# Side-chain choices in a minibinder for a DUF4166 protein

The target is a DUF4166 domain-containing protein, or possibly one domain of it. The site is largely nonpolar, with leucines and aromatic side chains contributed by helices, strands and loops.

Target sequence: MDRALTTPLFARVLGPAFATLAAPVQALHAAPLPCRYVGQARIVRGRHWLVPLLAAFAWLPKDGEALPTEVAFSAHGQGEQWARRFGRWSMVSRLWVHEGCLREQLGAVRFEFDLQAREGGIDWSVRRVWAFGLLPLPRRWFGGVRCREAWQGARYTFLVDVTLPWAGALIRYEGWLEPQ

The binder is a 69-residue miniprotein that faces this site with two helices.

Starting binder sequence: SLEEALANNKESRRRFRAAVREVKEANEEERRASGGKDEAEAEAMQKKIDAFEELMEDFFDEAEAKIRQ

Modelled complex:
């Protein structure tokens, strides 16, 4: 790379607040690319009849307890690719910065997030969502999205909990990762 | 890239079709387990699943067309 892109993706979004993150969280986002983290996750899907269909559309994983979890981080253009694996289920996304916000393409869905450093972790708040190539989705549908990165001891932890107003709980997944 | 977008759409479609089969099978199992008591309810659910499937298949066709533009 003849013009080094040395600033981590999340540092570009968070600015000076990146330095306030707890060491395990900062280390994950500052690790030289490519890199790999491994750990475990627990995944619980909701019970609405639409849940399997919506999850497939967004490449969301199936239920499981203590699933072996891997995340391979790599550079992709000016952003990153996160190749997540929960058991046998693959959840690959591309992330980049657009006008100070984080964007993520996951399956057929594109998200735009605000990131906030809080108490050493990172909260993700949904700003906008699109069905890729076709339809911006109402923002109010995503008020029940909770996403936080944190730590416990030396381990990076994550929590994603998604509730939709017209379908209830969609998915909750949580776990921990450590560098491989 | 064009190839990445097409592959992403194809994989999303594959996962969706597998999920449709699972939901249809679950609905049939509930109908059978009820001994026919909930026949009208099961038929209404089947129609919802079919309508959603049709909508999403059209969506996938449109997405592919836009990717190829």
């Amino acid at each position: 790379m003849d013009r080094a892109l040395t600033t981590p993706l999340f540092a570009r979004v968070l600015g000076p607040a990146f330095a306030t993150l707890a060491a395990p969280v900062q280390a994950l986002h500052a690790a030289p690319l490519p890199c790999r983290y491994v750990g475990q996750a627990r995944i619980v899907r909701g019970r609405h009849w639409l849940v399997p269909l919506l999850a497939a559309f967004a490449w969301l994983p199936k239920d499981g307890e203590a699933l072996p979890t891997e995340v391979a981080f790599s550079a992709h253009g000016q952003g990153e690719q996160w190749a997540r694996r929960f058991g046998r289920w693959s959840m690959v996304s591309r992330l980049w910065v657009h006008e100070g916000c984080l964007r993520e393409q996951l399956g057929a869905v594109r998200f735009e997030f605000d990131l906030q450093a809080r108490e050493g972790g990172i909260d993700w708040s949904v700003r906008r969502v699109w069905a890729f190539g076709l339809l911006p989705l109402p923002r109010r549908w995503f008020g029940g999205v909770r996403c936080r990165e944190a730590w416990q001891g030396a381990r990076y932890t994550f929590l994603v909990d998604v509730t939709l107003p017209w379908a209830g709980a969609l998915i909750r997944y949580e776990g921990w990762l450590e560098p491989q | 890239s064009l190839e990445e977008a097409l592959a992403n759409n194809k994989e999303s479609r594959r996962r969706f079709r597998a999920a449709v089969r699972e939901v249809k099978e679950a609905n049939e199992e509930e109908r059978r387990a009820s001994g026919g008591k909930d026949e009208a309810e099961a038929e209404a659910m089947q129609k919802k699943i079919d309508a959603f499937e049709e909508l999403m298949e059209d969506f996938f066709d449109e997405a592919e067309a836009k990717i190829r533009q």

Every structure and outcome described here comes from computation rather than measurement. Each candidate carries a mutation in the binder and is compared with the parent sequence, meaning the best design up to that point.

## 1. E22D

Glu22, in binder helix 1, forms a salt bridge with target Lys62. What happens when it is shortened to aspartate?

The predicted effect is large and positive, and E22D is carried forward. Asp22 keeps the salt bridge, while binder Ala19 loses its contact with target Pro52. The contacts do not explain so large a gain.

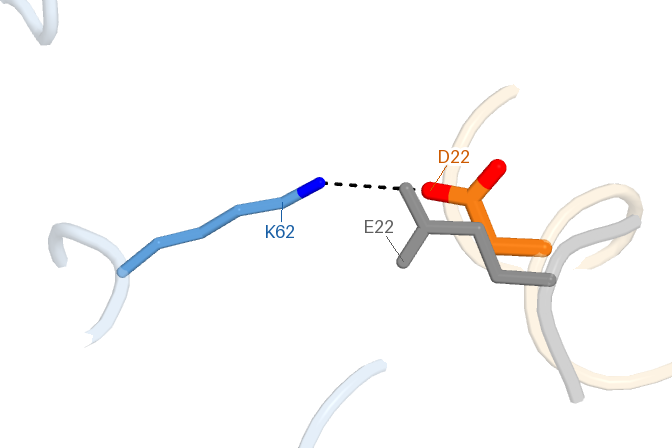
E22D is shown with the old side chain in gray, the new one in orange and target Lys62 in blue. Here and below, any dashes link polar atoms that lie close in one sampled model; the discussion ignores those that don't recur across predictions.

## 2. E11Y

Binder Glu11, in helix 1, lies against target Trp59. How does tyrosine fare next to that aromatic ring?

By the model, this candidate is far less likely to bind, so Glu11 stays. No reliable bound arrangement emerges, which leaves no new contacts to inspect. The bulky ring may fit poorly where a flexible side chain lay, or the lost charge may matter.

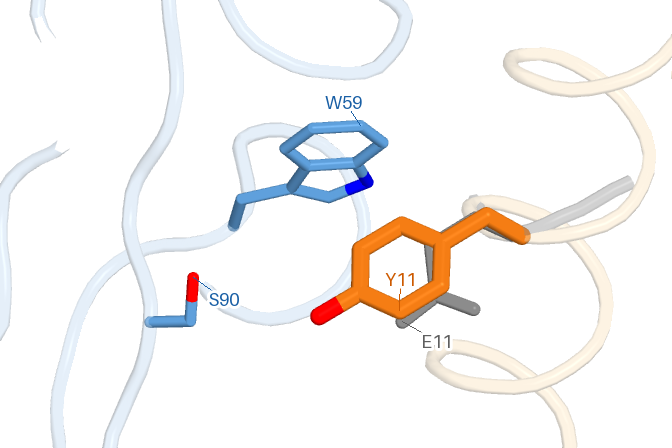
E11Y is laid onto the parent's pose, with target Trp59 and Ser90.

## 3. I49V

In binder helix 2, Ile49 rests on Trp49 of a target loop. What follows from trimming it to valine?

The modelled interaction is essentially unchanged, and the parent sequence stands. Val49 still meets the tryptophan, suggesting that the smaller branched side chain supplies enough nonpolar surface.

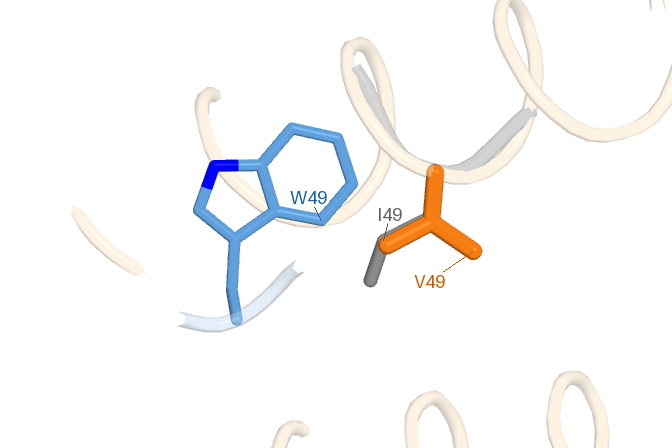
I49V appears beside target Trp49.

## 4. E4A

Early in binder helix 1, Glu4 makes a hydrogen bond to target His76 and a salt bridge with target Arg94. What does alanine do here?

The modelled interaction gets much weaker, and the mutation is dropped. Ala4 has no lasting contact with the target. Alanine suits a helix, but it removes a negative charge that probably complements the nearby arginine.

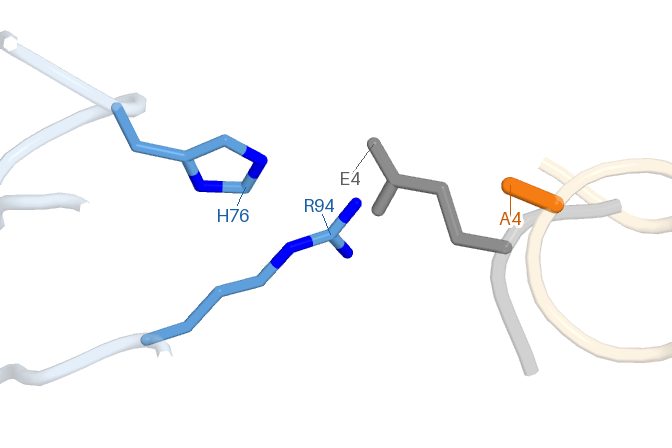
E4A is drawn with target His76 and Arg94.

## 5. A19E

Ala19, in binder helix 1, touches Leu53 on a target helix. How does the design respond to glutamate at this position?

The predicted effect is strongly negative, so alanine remains. The model cannot place this candidate on the target with confidence. A plausible cause is that a longer, charged side chain would have to shed water to sit against the leucine.

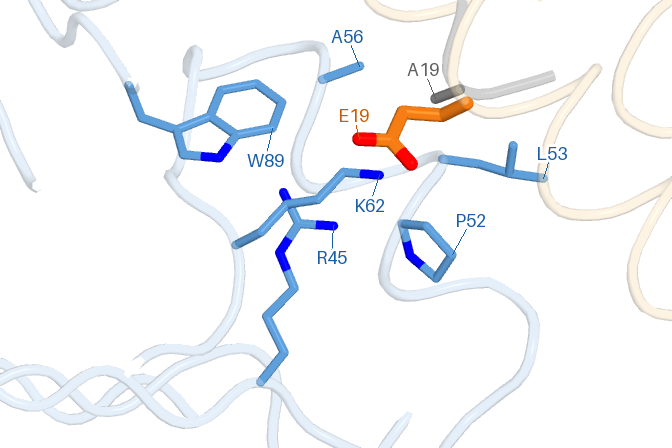
A19E is shown among target Arg45, Pro52, Leu53, Ala56, Lys62 and Trp89.

## 6. F16Y

A turn earlier in helix 1, binder Phe16 also contacts target Leu53. What comes of adding a hydroxyl to its ring?

Binding becomes much less likely, by the model, and Phe16 is retained. Tyr16 touches target Leu53 and Phe57, while binder Ala19 gains target Pro52 and binder Met56 gains target Phe132. These added contacts do not account for the decline, which may reflect the cost of burying a hydroxyl among nonpolar groups.

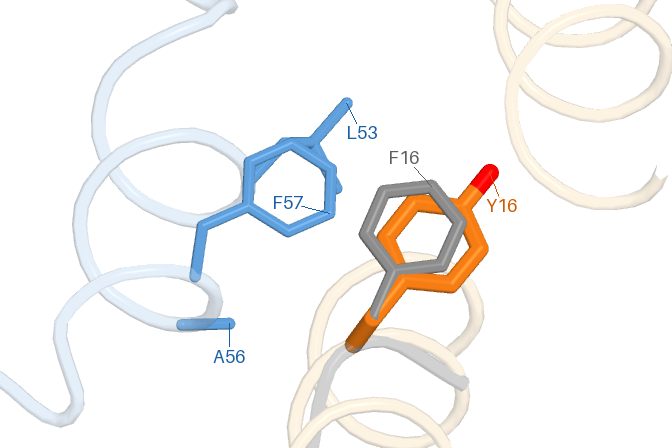
F16Y appears with target Leu53, Ala56 and Phe57.

## 7. N9L

Asn9, in binder helix 1, only grazes Phe132 in a target loop. What is the effect of leucine, which is similar in size but nonpolar?

The modelled interaction gets much stronger, and N9L joins E22D in the parent sequence. Leu9 settles against target Phe132. Binder Ser12 now also touches target Phe57 and Phe132 and hydrogen-bonds to the Phe57 backbone.

Elsewhere, binder Glu4 loses its hydrogen bond to target His76, binder Arg15 its bond to the target Ser90 backbone, and binder Asp22 its salt bridge with target Lys62. Covering the aromatic ring with hydrocarbon, together with the closer fit around binder Ser12, apparently outweighs these losses.

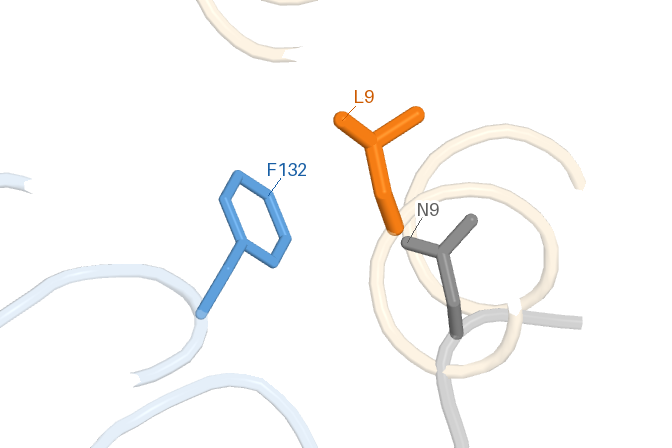
N9L is drawn next to target Phe132.

## 8. S12T

Binder Ser12, in helix 1, sits against target Phe57 and Phe132, with hydrogen bonds to target Trp59 and the Phe57 backbone. How does threonine, with its extra methyl group, compare?

The predicted effect is negative, and serine stays. Thr12 keeps the bond to target Trp59 and touches target Phe57 and Ala108, but lacks the backbone bond and the Phe132 contact. In helix 2, binder Phe59 gains target Ala131, while binder Lys66 and Ile67 lose target Leu135 and Leu134, respectively. The methyl probably crowds a tight spot and shifts the binder.

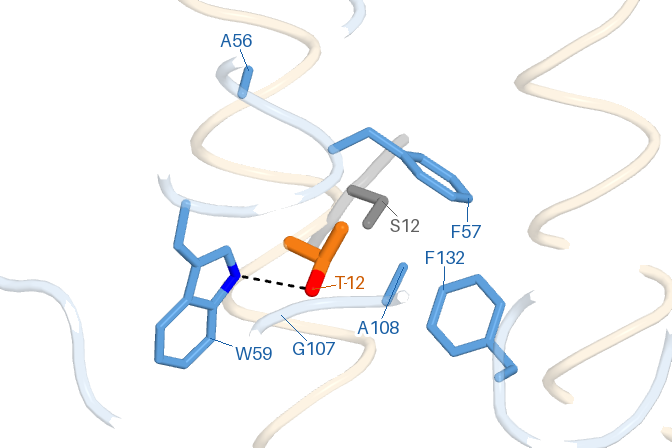
S12T is shown among target Ala56, Phe57, Trp59, Gly107, Ala108 and Phe132.

## 9. M45L

Met45, in binder helix 2, leans on target Trp49. Does a branched leucine change the prediction?

This candidate is about as likely to bind as the parent sequence, by the model, and is not adopted. Leu45 contacts the same tryptophan, so either nonpolar shape seems adequate.

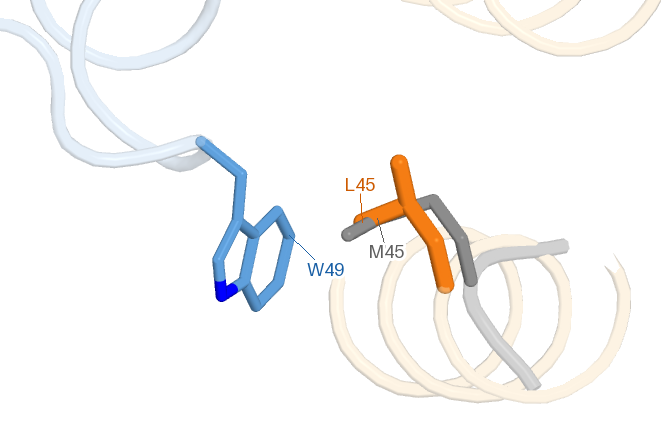
M45L appears beside target Trp49.

## 10. I67M

Near the end of binder helix 2, Ile67 meets target Phe132 and Leu134. What happens with the more flexible methionine?

The predicted effect is neutral, and Ile67 remains. Met67 keeps the same partners, while binder Phe59 gains target Ala131 and binder Ser12 loses target Phe132. Methionine appears to cover this nonpolar patch about as well as isoleucine.

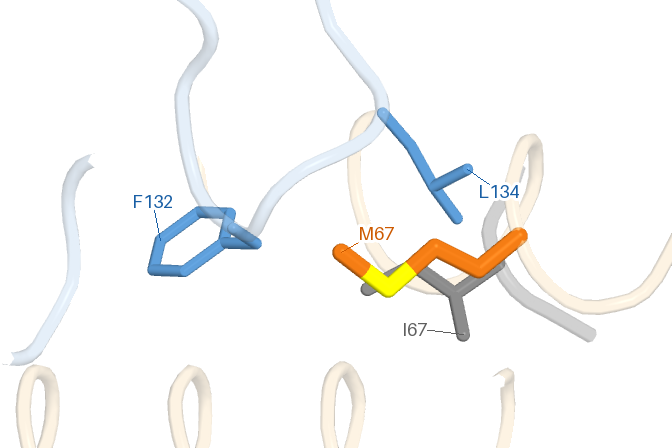
I67M is drawn with target Phe132 and Leu134.

## 11. N8A

Binder Asn8, in helix 1, contacts target Trp59 and hydrogen-bonds to the backbone of target Gly107. What results from cutting it back to alanine?

The modelled interaction holds about steady, and the parent sequence is unchanged. Ala8 only brushes target Trp59, Gly107 and Phe132. The hydrogen bond may be worth little compared with bonding to water, or alanine's preference for helices may offset its loss.

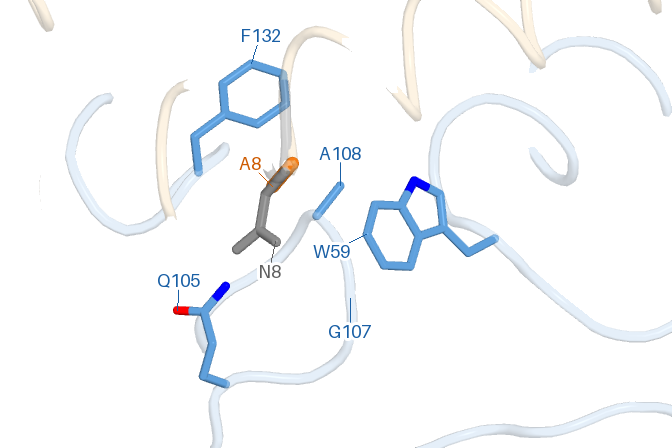
N8A is shown with target Trp59, Gln105, Gly107, Ala108 and Phe132.

## 12. F60W

Phe60, in binder helix 2, lies against target Phe57 and Phe132. How does the larger tryptophan fare in this aromatic cluster?

The model makes binding far less likely, so Phe60 is kept. Trp60 reaches the same target rings, but binder Ala63 loses touch with target Phe132. The wider indole may wedge apart surfaces that fit closely around phenylalanine.

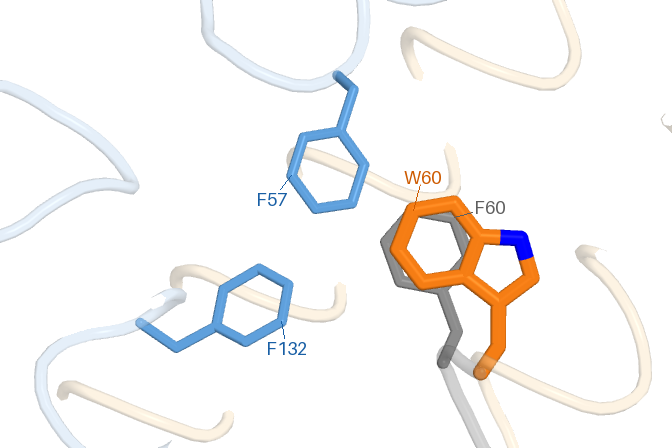
F60W appears with target Phe57 and Phe132.

## 13. A19T

The methyl group of binder Ala19, in helix 1, rests on target Leu53. What does an uncharged threonine do in its place?

The modelled interaction gets weaker, and alanine again stays. Thr19 touches target Pro52 and Ala56 as well as Leu53. As with glutamate, added bulk and polarity seem ill suited to this nonpolar spot, and threonine is also less favorable in a helix.

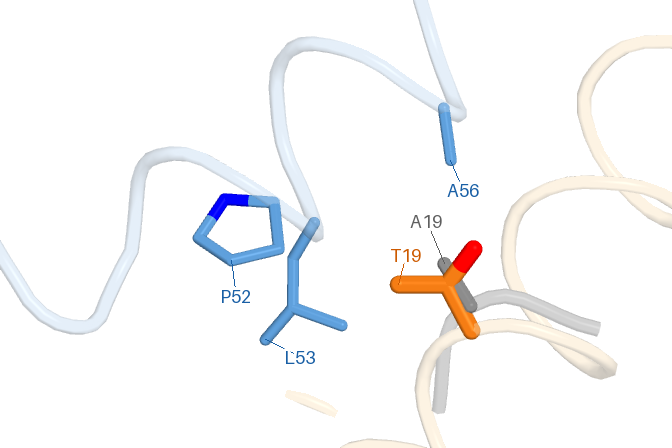
A19T is drawn with target Pro52, Leu53 and Ala56.

## 14. R15E

Arg15, in binder helix 1, runs alongside target Ala56 and Trp59. What follows when glutamate reverses its charge?

The mutation has a large negative predicted effect and is set aside. No dependable placement on the target is found, so the reason is uncertain. Arginine's long chain and flat, positive tip can lie favorably against a tryptophan ring, a role that glutamate probably cannot fill.

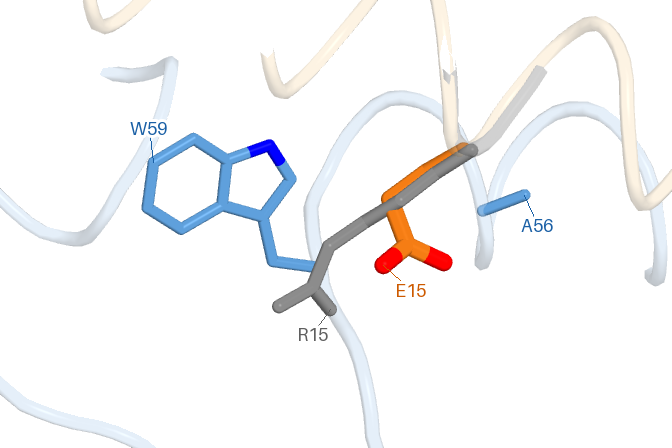
R15E is laid onto the parent's pose, with target Ala56 and Trp59.

## 15. F59L

Binder Phe59, in helix 2, contacts target Phe57, Phe132 and Leu135. How does leucine, also hydrophobic, compare?

The modelled interaction gets far weaker, and phenylalanine is retained. Leu59 keeps target Phe132 and Leu135 but no longer reaches Phe57. Binder Ser12 also stops packing against target Phe57 and Phe132, though it gains a hydrogen bond to the target Ala108 backbone. The full ring seems necessary to span this patch.

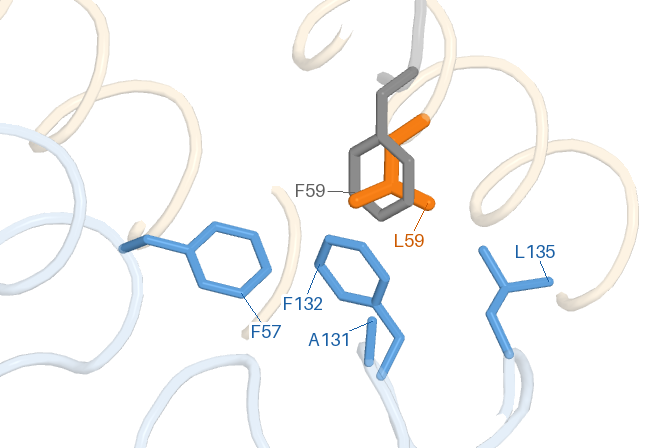
F59L is shown with target Phe57, Ala131, Phe132 and Leu135.

## 16. E4D

In the current parent sequence, Glu4 of helix 1 forms a salt bridge with target Arg94. What happens when the same charge sits on a shorter side chain?

The predicted likelihood of binding is about the same, and Glu4 stays. Asp4 makes no persistent target contact, so the direct salt bridge appears dispensable. The contrast with alanine suggests that negative charge itself helps here, although E4A is tested before N9L enters the parent sequence.

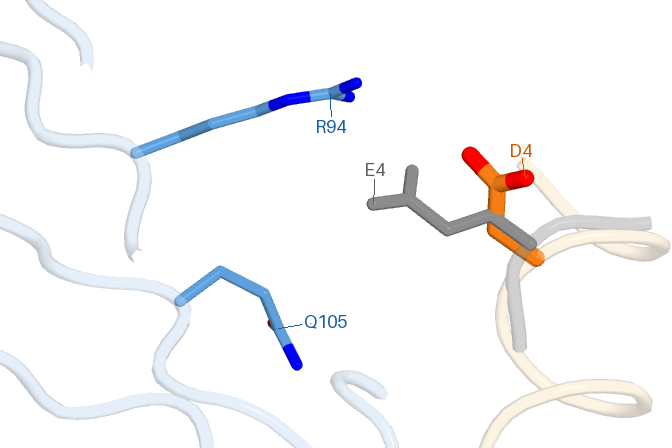
E4D appears with target Arg94 and Gln105.

## The best design and what the target favors

The best design is E22D+N9L. By the model, it is far more likely to bind than the starting sequence, and its interface is predicted with confidence.

Final binder sequence: SLEEALANLKESRRRFRAAVRDVKEANEEERRASGGKDEAEAEAMQKKIDAFEELMEDFFDEAEAKIRQ

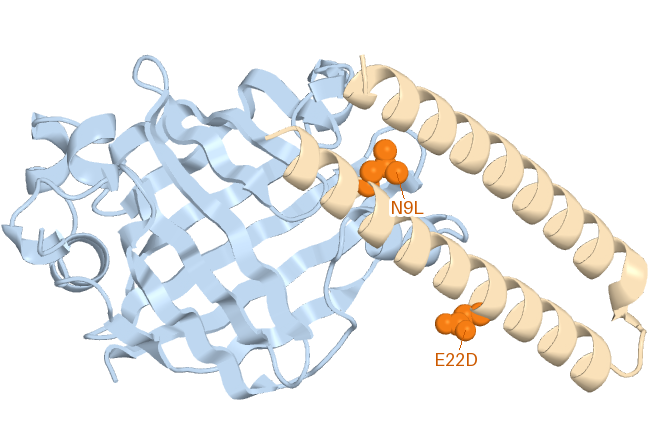
The final complex shows the target in pale blue and the binder in pale orange, with side chains that differ from the start as orange spheres.

The predictions favor well-fitted nonpolar cover for target Phe57 and Phe132. The binder supplies it with leucine at position 9 and phenylalanines at 59 and 60, beside a small, hydrogen-bonding serine at 12. Against target Leu53, the preferred binder residues are phenylalanine at 16 and alanine at 19.

Among charged binder residues, the predictions favor Glu11 and Arg15 beside target Trp59, and an acidic residue at position 4 near target Arg94. Aspartate is preferred to glutamate at 22 for unclear reasons, and its salt bridge is absent from the final complex. There is more freedom at binder positions 45, 49 and 67, which accept the similar nonpolar side chains tried, and at 8, which accepts alanine.

The predictions argue against extra bulk at binder positions 12, 19 and 60, added polarity at 16 and 19, a smaller side chain at 59, tyrosine at 11, charge reversal at 15 and loss of charge at 4. At this site, matching size and polarity appears to matter more than touching additional target residues.